Mutations at the interface between an antibody Fv and an SH3 domain-containing protein

The target is an SH3 domain-containing protein from Sphingomonadales, and the binder is an antibody Fv made of a VH and a VL chain.

Target sequence: MRLADRVFAPHYAAPVLMVVSRATALRAARESDSDVRTGLVPGDVFEVFELAGGNAWGKAPGCGLVGYLDETALVRASS
Starting binder sequence: VH: QVQLQQPGAELVKPGASVKLSCKASGYTSNLYSMNWVKQRPGQGLEWIGNIIPILDTVNYNERFKSKATLTVDTSSSTAYMQLSSLTSDDSAVYYCARLDLINQALDYWGQGTLVTVSA VL: EIVMTQAAPSVPVTPGESVSISCRSSKSLLKGKGYPRLYWFLQRPGQSPQLLIYRMSTRYSGVPDRFSGSGSGTAFTLRISRVEAEDVGVYYCLQGTETPYTFGAGTKLELK

The predicted pose of the binder on its target:
Amino acid sequence: MRLADRVFAPHYAAPVLMVVSRATALRAARESDSDVRTGLVPGDVFEVFELAGGNAWGKAPGCGLVGYLDETALVRASS
Amino acid sequence: QVQLQQPGAELVKPGASVKLSCKASGYTSNLYSMNWVKQRPGQGLEWIGNIIPILDTVNYNERFKSKATLTVDTSSSTAYMQLSSLTSDDSAVYYCARLDLINQALDYWGQGTLVTVSA
Amino acid sequence: EIVMTQAAPSVPVTPGESVSISCRSSKSLLKGKGYPRLYWFLQRPGQSPQLLIYRMSTRYSGVPDRFSGSGSGTAFTLRISRVEAEDVGVYYCLQGTETPYTFGAGTKLELK
């Protein structure tokens, strides 16, 4: 299964800013055992492009990496 | 421009408490942590703890857990640190410093409050 | 708790020289491929600390390009090329990877 086929829609009006609420891994793929790209800690901002299948797909602006993380580790950034 | 305003000095008696303020002015967002740092005269910097308002969480350095209490009043853009049961070891300059949660810069610092604990 | 060690308490320098200030962590600051949460500050006499470098190698806005940061998971370097008199002060490293955040003891840059 190729994740690129599901997430090549770059025309989202704006990413949704969320905040990491517990330590979590930013992974290379949606599978929970995929390679870890970095660890994120409570307080880190994550720019979410898509929420699907229990994952958030997006970008960690603090390090510039893109990947998947457990969506339950995120809370919304209130306005 | 963002500024963090702290009172310049506090003179307090041993055994008392003091509540230090850190008022943010200028453009601010809610995506920050407010950090508190101690510096004794002629000594280095020591992180006391921080508060992350959007997560409603406070993290303490264990060395300060029974000494310091961190709060924030978001309506007035003011963070507070209360220091309790003061001793001469608490005499120091106390800084507040803002960490930007988006880019992780710890970029704005108050000018510090000099706390003097004298018998 | 991660201990940050700045082994040199002071470094003498002549204006125009280049110097490096070292900082080591007791534990890797890497969480995979991301940048370590490693900061460098300058504190001039009588002033608050000012941010120079964050995320190990990112120069803060307004900081001259003669300042640069580099490192690995446990060893970090602040390089100052062509030191100027205004660069005198105490340099601190800080790790913000895990709480409690911890500073190095500082390295004083002095004119000789």

Every structure and every effect on binding described here comes from a structure prediction model, and none has been measured in a laboratory. Residues are numbered sequentially along each chain.

The first mutant carries VL Y35P + R55K. The model says the pair strengthens the interface with the target, so both mutations enter the running best. In CDR-L1, Tyr35 only grazes target Cys63, whereas Pro35 packs against it. In CDR-L2, Lys55 keeps the side-chain hydrogen bond to the backbone of target Gly62 but gives up the packing that Arg55 has there; VH Gln104 now packs on Gly62 instead. The firmer nonpolar contact at Cys63 may help, but the two mutations are not separated.

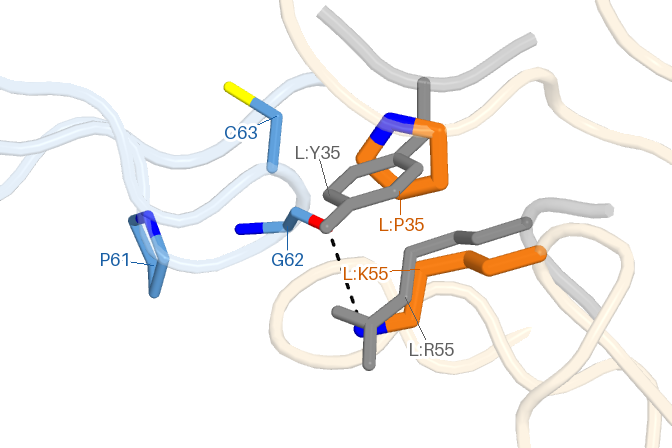
Close-up of VL Y35P and R55K, with the old side chains in gray, the new ones in orange and target residues Pro61, Gly62 and Cys63 in blue. Only one of the repeated predictions is pictured each time, with dashes for its possible hydrogen bonds; the text goes by what most predictions agree on, which may be fewer bonds.

The next mutant carries VH L55M, in CDR-H2. Its predicted binding strength is far lower than that of the running best, which stays unchanged. Leu55 packs on target Val19, Ser21 and Pro42; Met55 keeps Val19 and Pro42 but loses Ser21, and VH Gln104 loses its packing on Gly62. Both side chains are nonpolar, so polarity is not the likely cause. The lost contacts agree with the direction of the change but hardly account for its size.

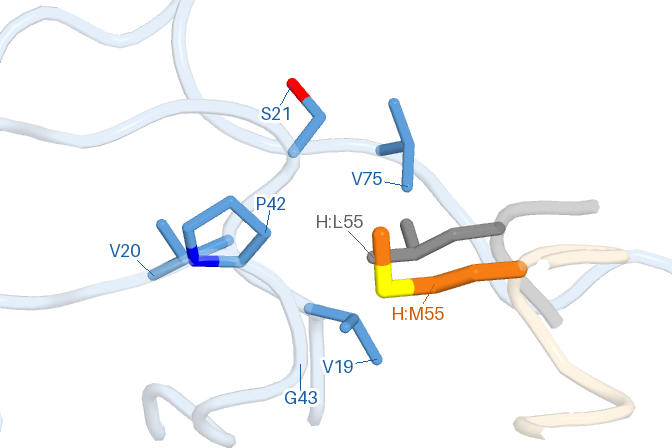
Close-up of VH L55M with target residues Val19, Val20, Ser21, Pro42, Gly43 and Val75.

VH L31I changes a CDR-H1 residue. Once it is in the sequence, affinity is predicted to be lower, and the running best keeps Leu31. Leucine and isoleucine both pack on target Ala77, and the mutant even gains a hydrogen bond from VH Asn30 to target Ser78. The contacts therefore do not explain the loss. The two side chains are equal in size and differ only in branching, so shape may matter here.

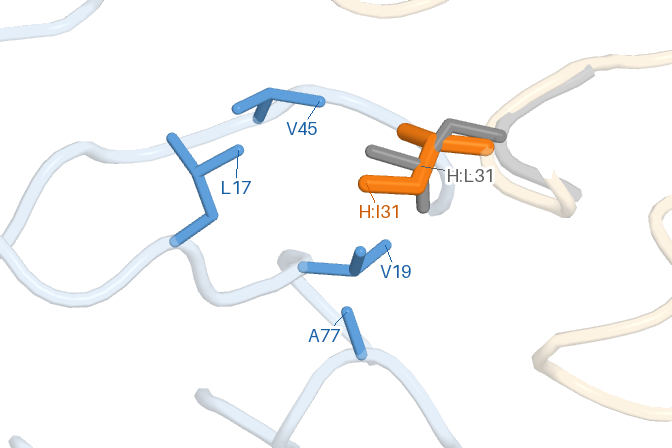
Close-up of VH L31I with target residues Leu17, Val19, Val45 and Ala77.

The following mutant combines VH L31F + L55G. If both are applied to the binder, binding is expected to go down sharply, and neither is kept. In the running best, Leu31 packs on Ala77 and Leu55 on Val19, Ser21 and Pro42. In the mutant, the model places neither Phe31 nor Gly55 with confidence, so no new contacts can be read. Glycine has no side chain to replace the nonpolar surface of Leu55, which may contribute, but the share of each mutation is unknown.

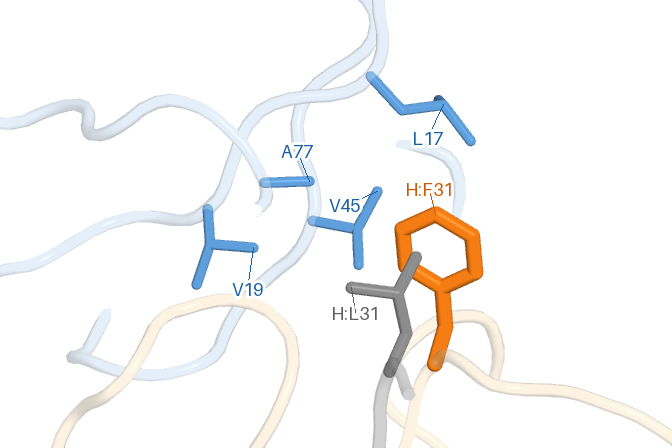
Close-up of VH L31F with target residues Leu17, Val19, Val45 and Ala77.

With VH L55D, the model says the interface with the target is greatly weakened, and Leu55 stays in the running best. The leucine contacts with Val19, Ser21 and Pro42 have no dependable counterpart, because the position of Asp55 is not confidently predicted. A likely reason is charge: aspartate is a poor match for a site where leucine meets mostly nonpolar side chains.

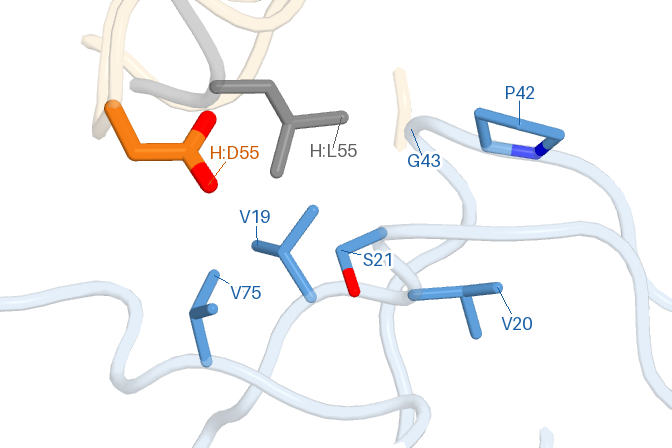
Close-up of VH L55D with target residues Val19, Val20, Ser21, Pro42, Gly43 and Val75.

VH T57L lies further along CDR-H2. The computed binding strength of this mutant is higher than that of the running best, and Leu57 is carried forward. Thr57 has no lasting contact with the target, while Leu57 reaches Pro42, though only lightly. The larger, nonpolar side chain may suit the proline, but so slight a contact is thin evidence for the cause.

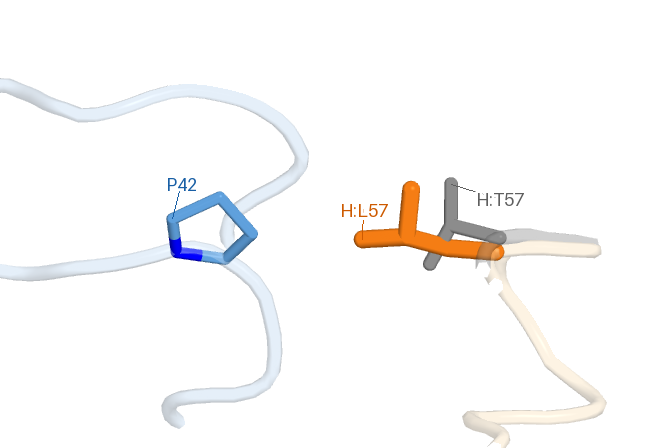
Close-up of VH T57L with target residue Pro42.

The next mutant pairs VL G32L + R37F, both in CDR-L1. Once they are in the sequence, affinity is predicted to be much lower, and neither is kept. Gly32 lightly touches target Arg37 and Thr38; Leu32 packs on both and on Val36. VL Arg37 forms a salt bridge with target Asp44, which Phe37 cannot do, and the phenylalanine packs on Gly62 instead. VH Leu55 gains Val20, but VH Ile52 loses Gly43, VH Gln104 loses Gly62, and VL Lys31 loses its backbone hydrogen bond to Thr38. The missing salt bridge is a plausible factor, though the pair leaves it unproven.

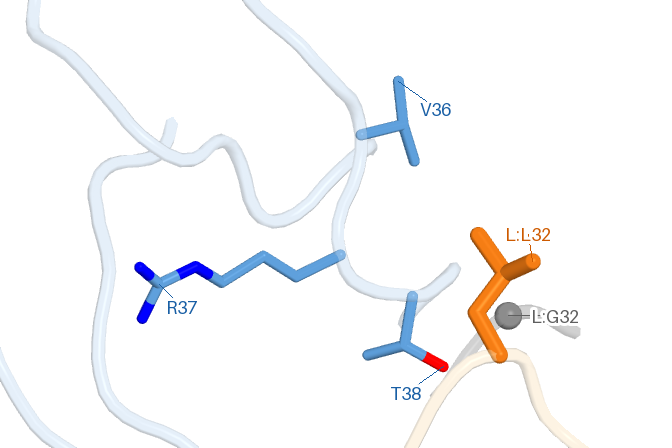
Close-up of VL G32L with target residues Val36, Arg37 and Thr38.

VL K31L is also in CDR-L1. If it is applied to the binder, binding is predicted to go up, and Leu31 joins the running best. The backbone hydrogen bonds to Thr38 and Gly39 and the packing on Gly39 all remain. The packing on Val41 is lost, and VL Lys33 loses a backbone hydrogen bond to Thr38 and its packing on Leu65. The contact list thus shrinks and does not explain the gain. Lys31 has no charged partner on the target, so an uncharged side chain may simply cost less to bury.

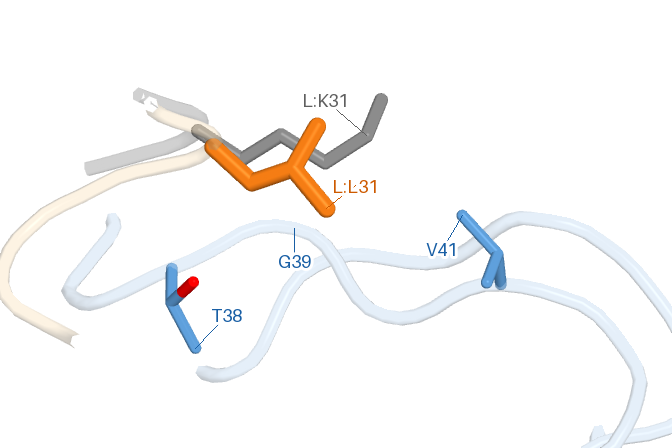
Close-up of VL K31L with target residues Thr38, Gly39 and Val41.

The next mutant joins VH I54G + VL G34A. The model says this pair greatly weakens the interface with the target, and the running best is unchanged. Ile54 packs on Val19 and Ala77, whereas Gly54 only brushes Ala77. VL Ala34 packs on Thr38 and Cys63 and adds a backbone hydrogen bond to Thr38, where Gly34 only lightly meets Cys63 and Leu65. Nearby, VH Leu55 trades Ser21 and Pro42 for Val75 and Ala77, VH Leu31 loses Ala77, and VL Lys33 gains Leu65. Loss of the nonpolar Ile54 side chain is a reasonable suspect, but the mutations are not tested apart.

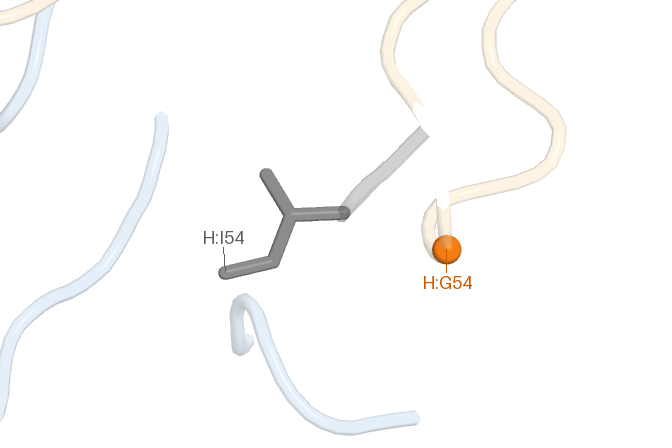
Close-up of VH I54G, with the old binder laid onto the new pose and no target residue close enough to be drawn.

VH I102T alters CDR-H3. The predicted binding strength of the mutant is about level with the running best, which keeps Ile102. Thr102 loses the packing on Val45 but retains Pro61 and the backbone-to-backbone hydrogen bond with Gly62. Those retained contacts may be why the smaller, more polar side chain is tolerated.

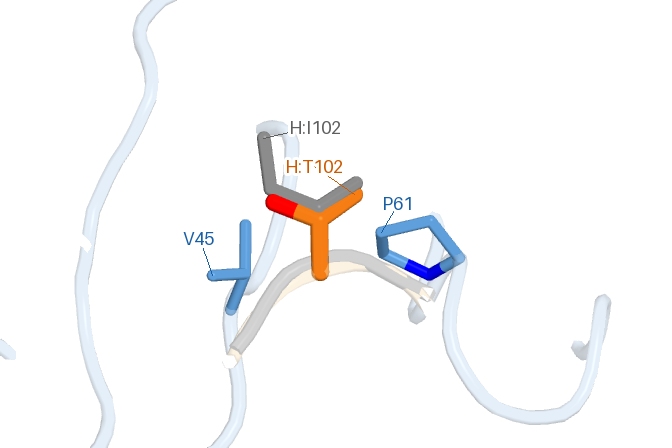
Close-up of VH I102T with target residues Val45 and Pro61.

The next mutant combines VH L55E + VL G32L. Once both are in the sequence, affinity is predicted to be much lower, and neither is carried forward. The model gives no reliable placement for Glu55 or Leu32, so the contacts of Leu55 with Val19, Ser21 and Pro42 and the light touch of Gly32 on Arg37 and Thr38 have no clear replacement. Glutamate, like aspartate, brings a charge to a largely nonpolar site, which may contribute alongside any effect of Leu32.

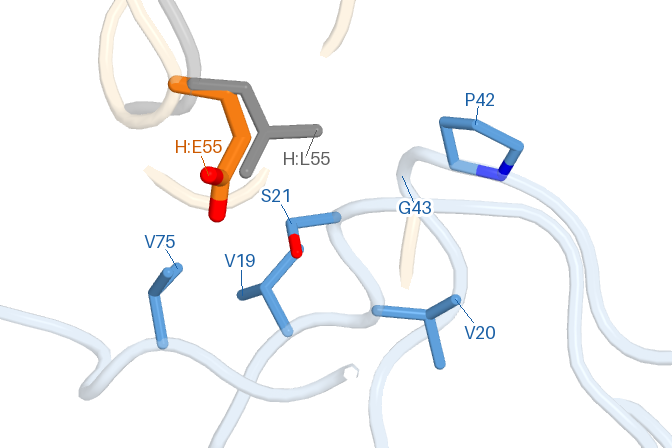
Close-up of VH L55E, laid onto the earlier design's pose, with target residues Val19, Val20, Ser21, Pro42, Gly43 and Val75.

VL G32S tests position 32 alone. If it is applied to the binder, binding is predicted to go down sharply, and Gly32 stays. Glycine lightly touches Arg37 and Thr38; serine touches only Thr38. That small change in contacts does not account for so large a drop. Even a small side chain may be too much here.

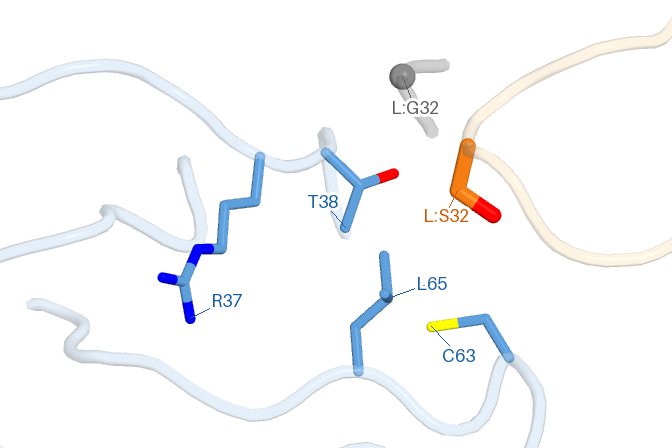
Close-up of VL G32S with target residues Arg37, Thr38, Cys63 and Leu65.

With VH I52A, in CDR-H2, the model says the interface with the target is greatly weakened, and Ile52 remains. Ile52 packs on Gly43, while Ala52 is not placed with confidence. Alanine is much smaller, so lost nonpolar bulk is the likely reason.

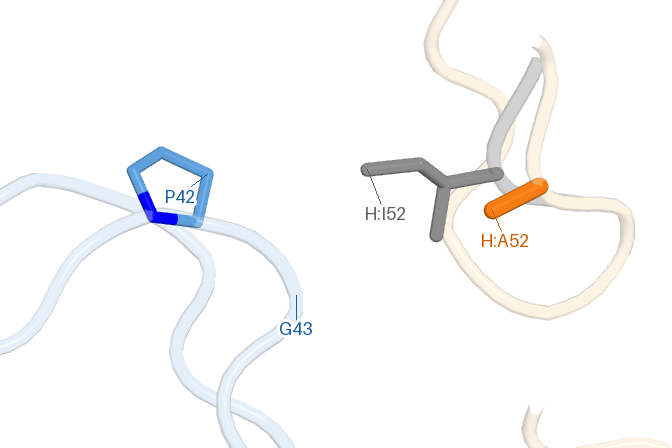
Close-up of VH I52A, laid onto the earlier design's pose, with target residues Pro42 and Gly43.

The next mutant pairs VH Q104K + VL K33S. Its predicted binding strength is far lower than that of the running best, which is unchanged. In CDR-H3, Gln104 packs on Gly62, while Lys104 forms a salt bridge with Asp44 instead. In CDR-L1, Ser33 keeps the backbone-to-backbone hydrogen bond with target Arg37 and adds one from its side chain to the same backbone. The contacts look favorable and do not explain the result, nor can it be assigned to either mutation.

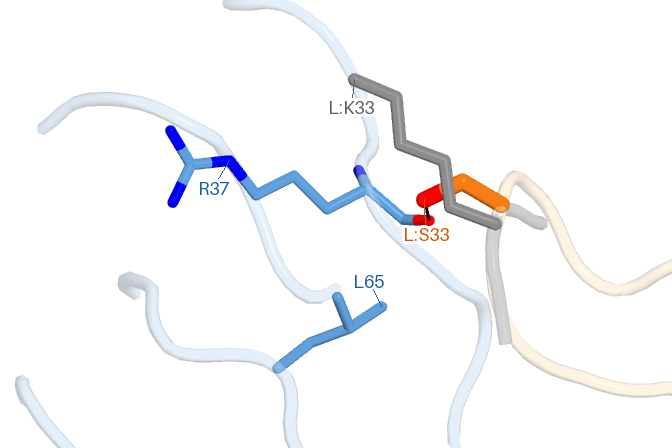
Close-up of VL K33S with target residues Arg37 and Leu65.

VH L55W returns to CDR-H2. Once it is in the sequence, affinity is predicted to be much lower, and Leu55 stays. Trp55 packs on Leu17, Met18, Val19, Val75, Arg76 and Ala77 and its side chain hydrogen-bonds to the backbone of Val75. However, the binder shifts on the target: VH Leu31 loses Ala77, and VH Ile54 loses Val19 and Ala77, while VH Leu101 gains Val45. The large aromatic ring probably makes its own contacts at the expense of its neighbors.

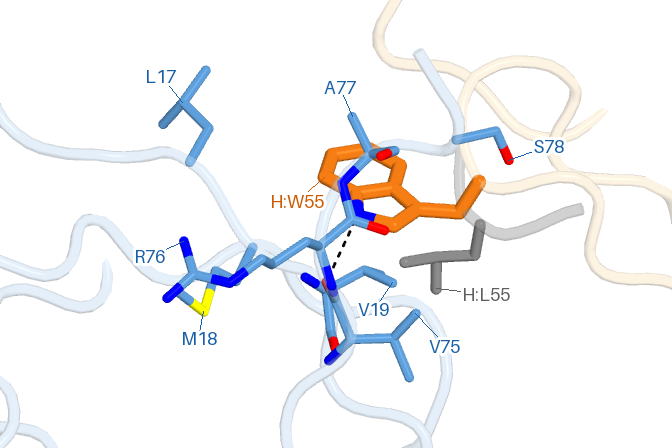
Close-up of VH L55W, with the old binder laid onto the new pose, and target residues Leu17, Met18, Val19, Val75, Arg76, Ala77 and Ser78.

The last mutant carries VL G34M, in CDR-L1. If it is applied to the binder, binding is predicted to go down, and Gly34 is kept. Met34 packs on Thr38 and Cys63 and gains a backbone hydrogen bond to Thr38, where glycine makes only light contact with Cys63 and Leu65. VH Asn30 also gains Ser78, and VL Lys33 gains Leu65. Against this, VH Ile102 loses Pro61 and its hydrogen bond with Gly62, and VH Gln104 loses Gly62. The bulk of methionine may disturb CDR-H3.

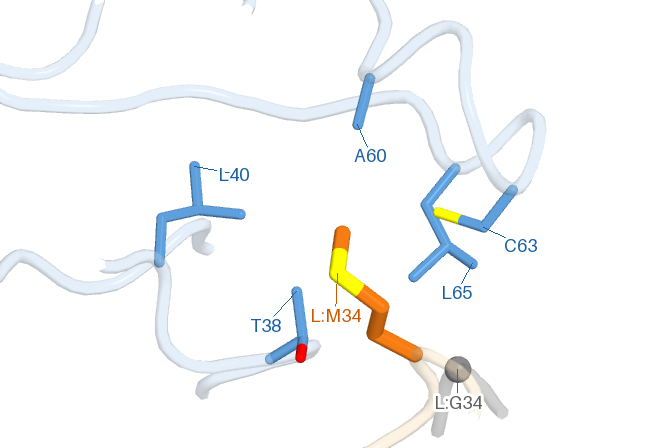
Close-up of VL G34M with target residues Thr38, Leu40, Ala60, Cys63 and Leu65.

The overall best design is therefore the running best after VL K31L. It differs from the start by VH T57L and VL K31L, Y35P and R55K, and it is predicted to bind far better than the start, with a confidently modelled interface.

Final binder sequence: VH: QVQLQQPGAELVKPGASVKLSCKASGYTSNLYSMNWVKQRPGQGLEWIGNIIPILDLVNYNERFKSKATLTVDTSSSTAYMQLSSLTSDDSAVYYCARLDLINQALDYWGQGTLVTVSA VL: EIVMTQAAPSVPVTPGESVSISCRSSKSLLLGKGPPRLYWFLQRPGQSPQLLIYKMSTRYSGVPDRFSGSGSGTAFTLRISRVEAEDVGVYYCLQGTETPYTFGAGTKLELK

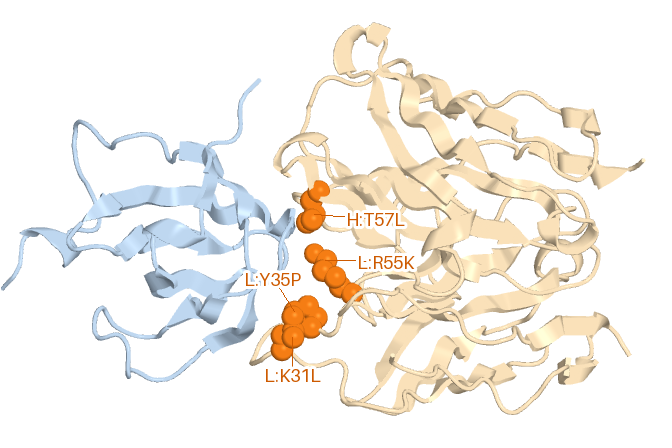
The whole final complex, with the target in pale blue, the binder in pale orange and the side chains that differ from the start as orange spheres.

Taken together, the predictions favor a binder that sets a compact nonpolar VH surface against Val19, Ser21, Pro42, Gly43 and Ala77 of the target. VH position 55 is the most demanding: leucine is preferred, and methionine, aspartate and tryptophan each cost much predicted affinity, as do glycine and glutamate within pairs. VH positions 31 and 52 favor leucine and isoleucine. Isoleucine at VH 54 also looks useful, though its only replacement is tested in a pair. VH 57 gains from leucine, and VH 102 accepts isoleucine or threonine.

On the VL side, position 31 favors leucine over lysine while its backbone holds Thr38 and Gly39. Position 32 is best left as glycine, since serine alone is costly and leucine fails in two pairs. Glycine is also favored at 34. Arg37 offers a charge to Asp44, and keeping it seems prudent, though its loss is never isolated. Pro35 and Lys55 are favored as a pair, near Cys63 and Gly62. VH Gln104 and VL Lys33 are changed only together, so the predictions favor keeping both without showing which matters. What to avoid is charge or excess bulk at VH 55 and added side chains at VL 32 and 34. A new contact is not a gain in itself if neighboring residues lose theirs.